Interviewer: Which surface of the target does this nanobody cover?

Designer: A mostly helical patch, with neighbouring loop and strand residues, on the divalent-cation tolerance protein CutA from Hyphomicrobiales. It mixes charged side chains with hydrophobic ones. Every structure and binding outcome here is a prediction from modelled complexes, not a measurement.

Interviewer: The target sequence is: MELMQDESPDRLVCVQVTYADAKLARAVAKEIVEKRLAACVHQVRISSTYVWEGKVEEEAEHLLTAKTTMLRARDLETFIRANHPYDEPEFLVLPADAASEGYAKWVRESVA

The starting nanobody, numbered sequentially rather than by an antibody scheme, is: QVQLVESGGGLVQVGGSLRLSCVVSGSTLDKVTLGWYRQAPGKRREMVADITRGWPPLYAGSVKGRFTISRDNAKKTSYLQMNNVKPEDTGVYYCRLIYLEEYWGQGTQVTVSS

The predicted pose of the binder on its target:
């Protein structure tokens, strides 16, 4: 198990971003991998609950979780912002505290 | 068409300083990722520094505290200030820009001599 430090550009991260449209989310996920912005992107149908204009809203959405590095997450945000329907899209970076050595190597090589 | 042109490379003595510039044409800088990479002979190209709007600057461990990346959006220029240079800093330095596509400059040679 490799323990990861905050200061490394090659630290593994998960990036979360959501889309309302399943077809767009799938196309974005494919392009993220093709451009080597992430090693892998998971897509999950989710139900989101939030307050909008004073009312509790519920909406079906699609969550993308990208497995990448701290350095490439910057490139990924630039790409997402340029292609997302919203000016301020949801973009959450979740740094890993640890990963297995073989997995970490694979992720880094996939986005190099 | 986006183009990146590096300048400022050359010979510098160990412990000295050098400032690299990268002039960007065909794009604005306010929404892009800018970076500097380097490649020594027989080695892979490696990240040196990255500056992206909304993020702290990011540095390779080998240059942290010695190099500083900055940008001037009005002049469409990215800078790499290299201080206290070491022999291992020798290589070709490439400017990088990413938006929807990834662009690279042709590189500028930096040679650190004792």
């Amino acid at each position: 198990m490799e323990l990861m430090q905050d200061e490394s550009p090659d630290r593994l991260v998960c990036v979360q971003v959501t889309y309302a449209d399943a077809k767009l989310a799938r196309a974005v996920a494919k392009e993220i991998v093709e451009k080597r912005l992430a090693a892998c992107v998971h897509q999950v149908r989710i139900s989101s609950t939030y307050v909008w204009e004073g009312k509790v809203e519920e909406e079906a959405e699609h969550l993308l979780t990208a497995k990448t590095t701290m350095l490439r997450a910057r490139d990924l945000e630039t790409f997402i912002r340029a292609n997302h329907p919203y000016d301020e899209p949801e973009f959450l970076v979740l740094p890993a505290d640890a990963a297995s050595e073989g997995y970490a190597k694979w992720v880094r090589e996939s986005v190099a | 068409q986006v183009q990146l042109v590096e300048s400022g490379g050359g010979l510098v003595q160990v412990g000295g300083s050098l400032r690299l510039s990268c002039v960007v044409s065909g794009s604005t800088l306010d929404k892009v990722t800018l970076g500097w990479y380097r490649q020594a002979p027989g080695k892979r190209r490696e990240m040196v520094a990255d500056i992206t709007r909304g993020w702290p600057p990011l540095y390779a461990g080998s240059v942290k505290g010695r190099f500083t990346i900055s940008r001037d959006n009005a002049k469409k220029t990215s800078y790499l200030q290299m201080n206290n240079v070491k022999p291992e800093d020798t290589g070709v330095y490439y400017c990088r820009l990413i938006y929807l596509e990834e662009y690279w400059g042709q590189g500028t040679q930096v040679t650190v001599s004792s």

The first trial is R to K at position 96, in the binder's CDR3. What happens?

Designer: R96 forms a salt bridge with target D75 and lies near the like-charged R72. Computed binding holds level. Lysine keeps both relationships, so either positive side chain seems to serve. The baseline, our best design so far, stays unchanged.

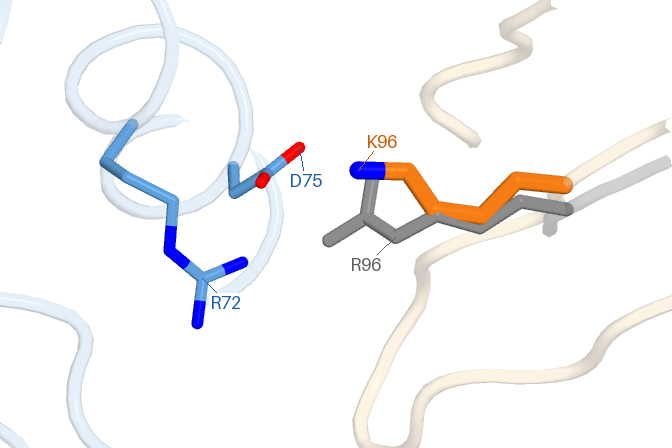
R to K at position 96 beside target R72 and D75, with the old side chain gray, the new one orange and target residues blue. These views use one predicted model apiece and draw its polar contacts as dashes; the discussion ignores those that don't recur across predictions.

Interviewer: What about D to S at position 50, in CDR2?

Designer: D50 rests against target L71 and makes a salt bridge with R74, close to the negative D75. The prediction shows no real change, so D50 stays. Serine only grazes L71 and R74, and binder T52 loses its packing against R74. Relief from repulsion by D75 may offset those losses.

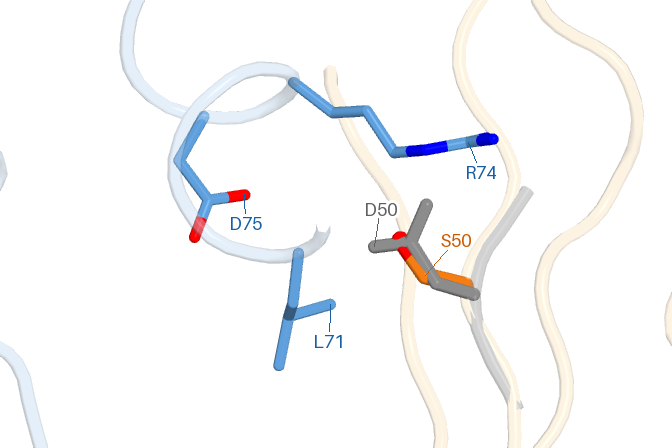
D to S at position 50, with target L71, R74 and D75.

Interviewer: And R to Y at position 96?

Designer: This replaces the arginine paired with target D75, and it is computed to be strongly unfavorable. No reliable binding pose emerges. Since lysine is tolerated, the likely problem is the missing positive charge, the bulky ring, or both.

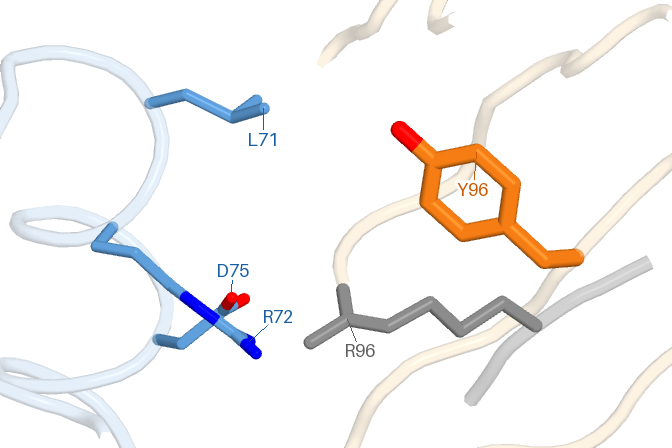
R to Y at position 96, with target L71, R72 and D75.

Interviewer: How does W to Y at position 55 fare?

Designer: This CDR2 tryptophan lies against target A73, R74, E77 and V93, and hydrogen bonds to E77. Computed binding drops sharply, and the complex has no dependable arrangement. Tyrosine's single ring probably cannot cover the same surface.

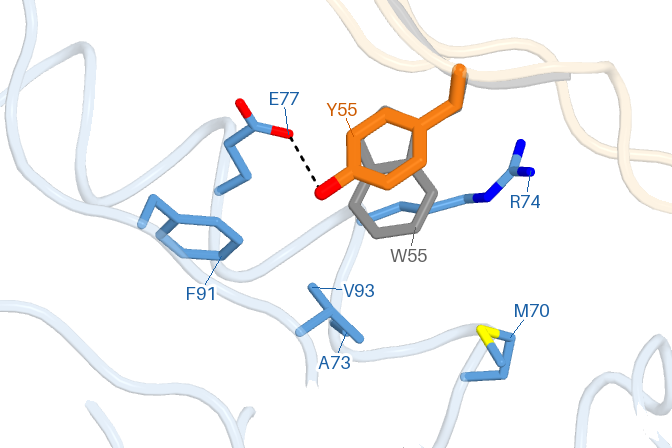
W to Y at position 55, with target A73, R74, E77 and V93 among the residues shown.

Interviewer: Take L to Q at position 58, also in CDR2.

Designer: L58 nestles against target P9, L71 and R74. The variant comes out far behind in the prediction, with its placement uncertain. A polar amide is presumably a poor substitute for leucine against proline, leucine and the hydrocarbon stem of arginine.

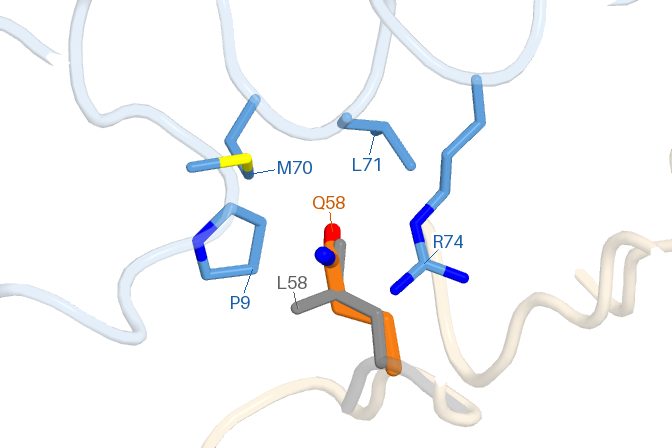
L to Q at position 58, with target P9, M70, L71 and R74.

Interviewer: What does V to H at position 32 do in CDR1?

Designer: V32 just brushes target T78. Computed binding is about the same, and valine stays. Histidine finds no consistent partner. Binder T33 loses its hydrogen bond to T78, while binder L100 and E101 lose their links to target K35. The contacts don't explain why this costs so little.

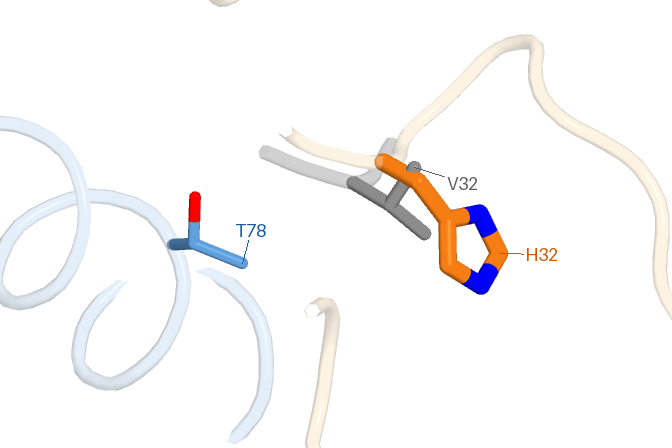
V to H at position 32, with target T78.

Interviewer: And Y to I at position 99, in CDR3?

Designer: Y99 sits against target A82. The mutation is computed to be very unfavorable and leaves no trustworthy pose. That modest contact hardly explains so large a loss, though the ring may also support the loop's shape.

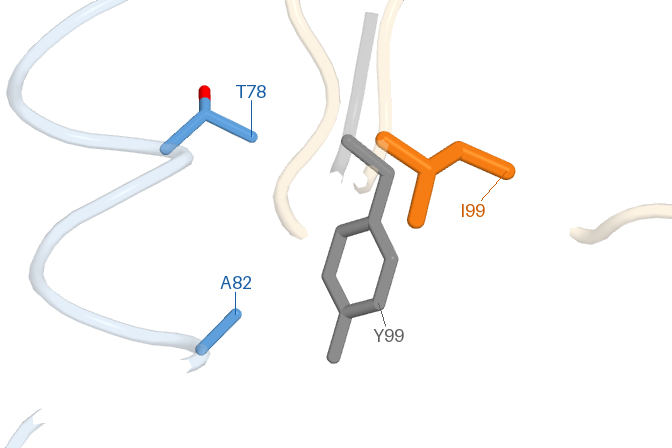
Y to I at position 99, with target T78 and A82.

Interviewer: What about T to N at position 33?

Designer: T33, in CDR1, hydrogen bonds to target T78. Computed binding goes up, and N33 enters the baseline. Asparagine keeps the bond to T78 and adds bonds to D75 and the backbone of R74. Its amide reaches farther and can both donate and accept, which probably outweighs the loss of binder L100's backbone bond to target K35.

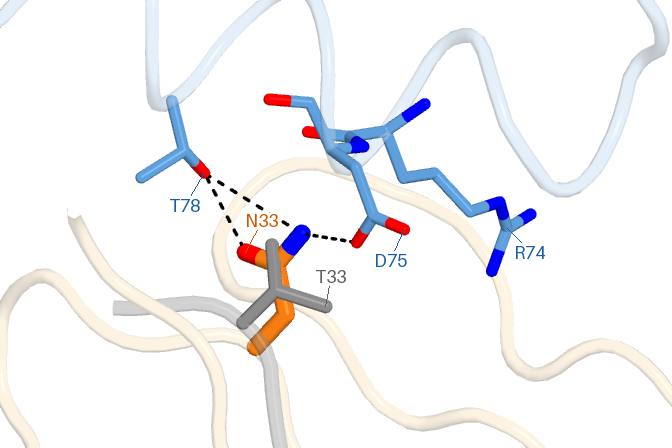
T to N at position 33, with target R74, D75 and T78.

Interviewer: With N33 in place, how does D to L at position 50 go?

Designer: The aspartate still touches target L71 and pairs with R74. Leucine comes out well behind in the prediction. It lies against R74, but the salt bridge and L71 contact are gone. Serine also gives up that bridge without a penalty, so a larger, nonpolar group in this charged spot is the likelier problem.

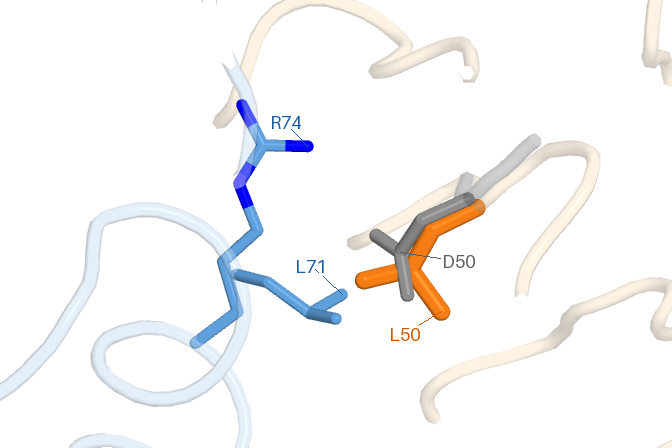
D to L at position 50, with target L71 and R74.

Interviewer: And Y to W at position 59?

Designer: Y59, in CDR2, only skims target E7 and P9. Computed binding goes down, so tyrosine stays. Tryptophan retains just a faint touch on P9, too small a difference to explain the result.

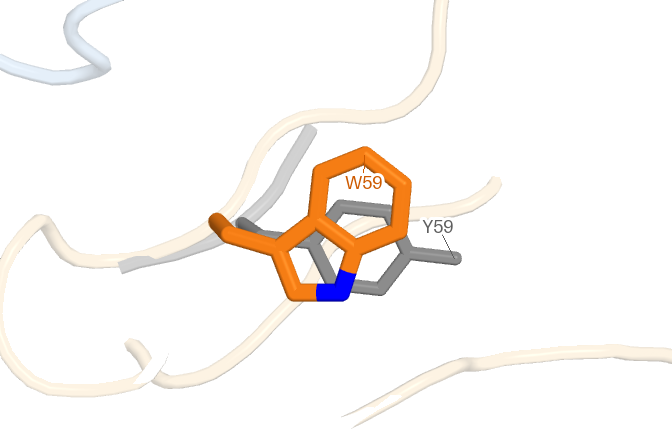
Y to W at position 59, with no target residue near enough to show.

Interviewer: What happens with L to V at position 58?

Designer: The leucine meets target P9, L71 and R74. Computed binding falls steeply, and the nanobody has no well-defined placement. Valine is hydrophobic but shorter and branched nearer the backbone. Taken with glutamine, this suggests that the site needs shape as well as nonpolar character.

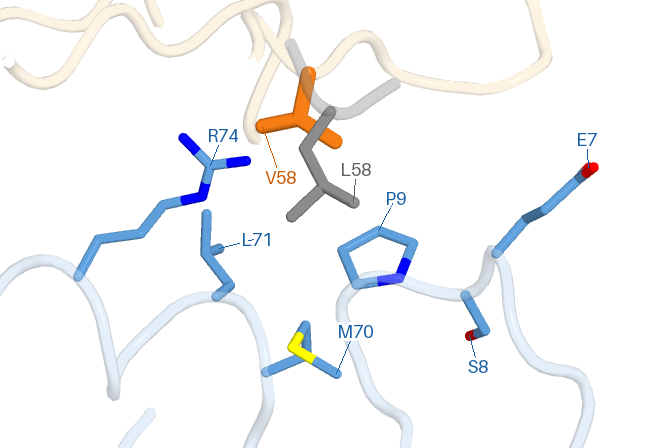
L to V at position 58, with target P9, L71 and R74 among the residues shown.

Interviewer: How does W to Y at position 55 behave alongside N33?

Designer: Here tryptophan covers target A73, R74, E77, F91 and V93, and hydrogen bonds to E77. The mutation is computed to be unfavorable. Tyrosine keeps a hydrogen bond to E77 and rests on R74 and E77, but misses A73, F91 and V93. That points to hydrophobic coverage as tryptophan's advantage.

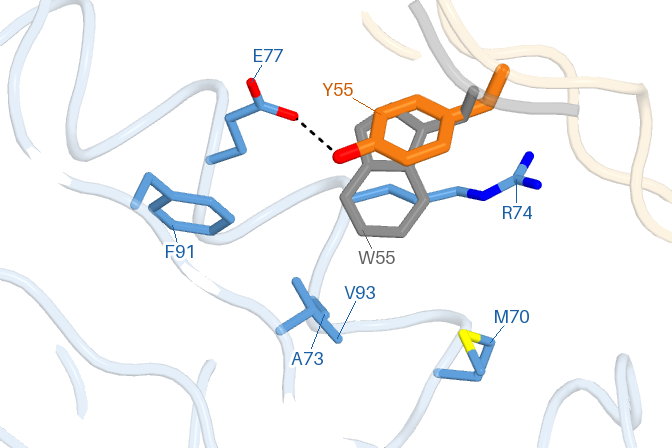
W to Y at position 55, with target A73, R74, E77, F91 and V93 among the residues shown.

Interviewer: What about its neighbour, G to N at position 54?

Designer: G54 has no lasting contact with the target. Asparagine comes out ahead in the prediction and joins N33 in the baseline. It hydrogen bonds to target E77, and binder D50 now packs against R74. The gain plausibly comes from offering that glutamate a donor where glycine has no side chain.

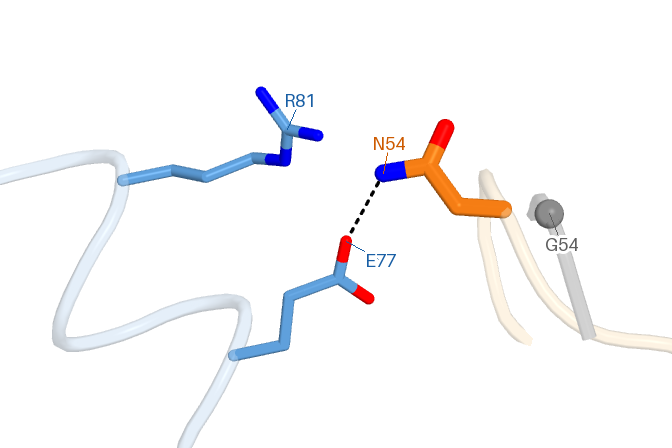
G to N at position 54, with target E77 and R81.

Interviewer: On that baseline, what does L to T at position 58 do?

Designer: L58 still lies against target P9, L71 and R74. Threonine is computed to be heavily unfavorable, with no credible pose. It is short like valine and polar like glutamine, so it probably fails to fill this nonpolar site.

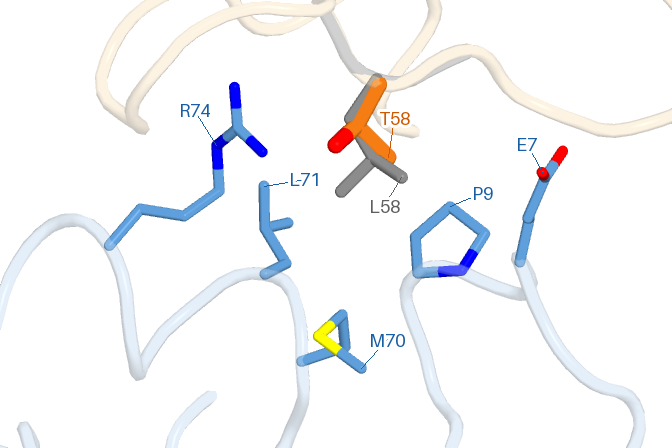
L to T at position 58, laid onto the earlier design's pose, with target P9, L71 and R74 among the residues shown.

Interviewer: And N to Y at position 33?

Designer: N33 hydrogen bonds to target D75, T78 and the R74 backbone. Computed binding goes down a long way, and no convincing complex emerges. A position that accepts threonine and prefers asparagine probably lacks room for an aromatic ring.

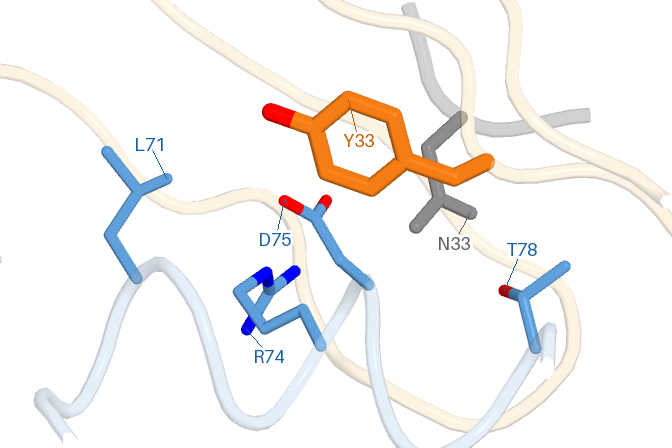
N to Y at position 33, with target L71, R74, D75 and T78.

Interviewer: What of W to Y at position 55 with N54 next door?

Designer: Tryptophan spans target A73, R74, E77 and V93, with its hydrogen bond to E77. Tyrosine lands far behind in the prediction. It touches and bonds to E77 alone, while binder N54 loses its bond to E77 and D50 its packing against R74. The larger ring system seems to help seat its neighbours too.

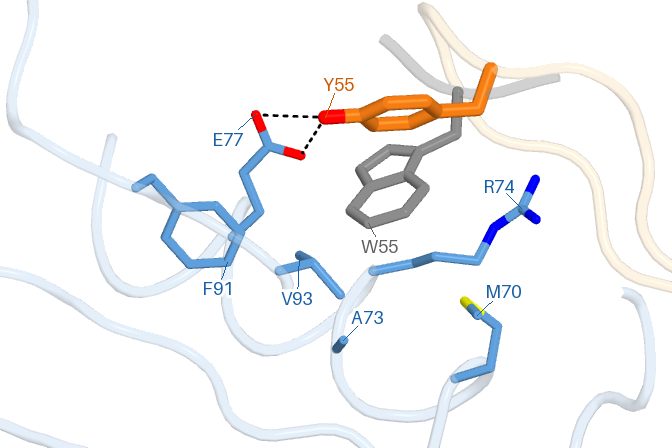
W to Y at position 55, with target A73, R74, E77 and V93 among the residues shown.

Interviewer: How about I to F at position 98, in CDR3?

Designer: I98 leans on target D75. The mutation is computed to be favorable, and F98 joins the baseline. Phenylalanine keeps D75 and reaches L37, T78 and F79, while binder N54 gains packing against E77. The ring likely fills a hydrophobic patch that isoleucine leaves uncovered.

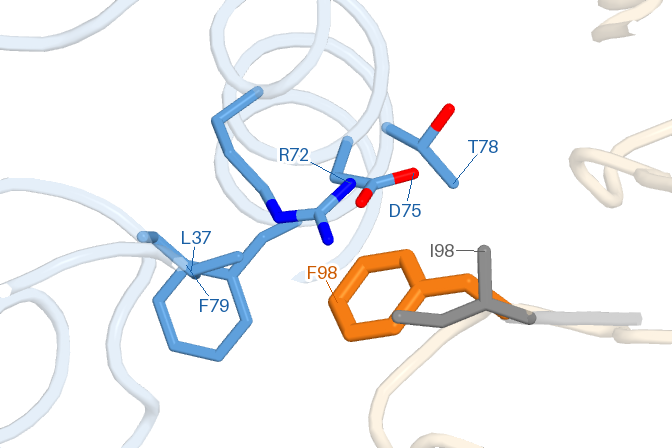
I to F at position 98, with target L37, R72, D75, T78 and F79.

Interviewer: And E to N at position 101?

Designer: E101, in CDR3, makes a salt bridge with target K35. Computed binding is essentially unchanged, so glutamate stays. Asparagine hydrogen bonds to K35 instead, suggesting that a neutral polar partner is enough.

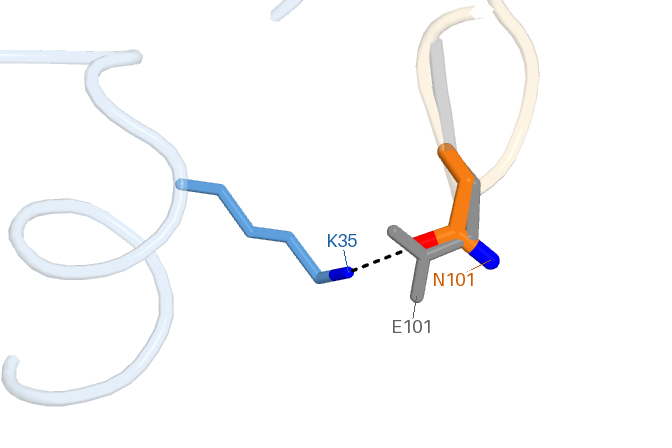
E to N at position 101, with target K35.

Interviewer: Which design is best overall?

Designer: The one carrying T to N at position 33, G to N at position 54 and I to F at position 98. It comes out far ahead of the start in the prediction, with a confidently modelled interface.

Its sequence is: QVQLVESGGGLVQVGGSLRLSCVVSGSTLDKVNLGWYRQAPGKRREMVADITRNWPPLYAGSVKGRFTISRDNAKKTSYLQMNNVKPEDTGVYYCRLFYLEEYWGQGTQVTVSS

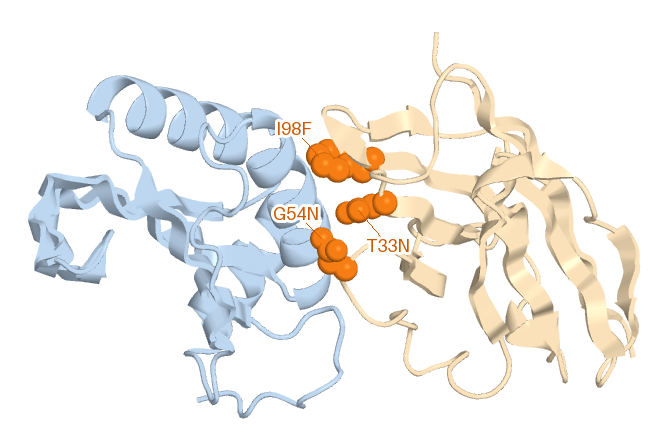
The whole final complex, with the target pale blue, the binder pale orange and side chains that differ from the start as orange spheres.

Interviewer: So what does this target want from a binder?

Designer: The predictions favor close packing and well-placed hydrogen bonds around the helix bearing target R74, D75, E77 and T78. On the binder, that means tryptophan at 55 reaching target A73 and V93, leucine at 58 against P9 and L71, phenylalanine at 98 against L37 and F79, and tyrosine at 99 over T78 and A82. They favor asparagine at 33 for D75, T78 and the R74 backbone, asparagine at 54 for E77, and a positive side chain at 96 facing D75.

Binder position 50 tolerates a small polar residue, and 101 needn't be charged. The predictions argue against tyrosine at 33, 55 or 96, leucine at 50, tryptophan at 59, isoleucine at 99, and a shorter or polar side chain at 58.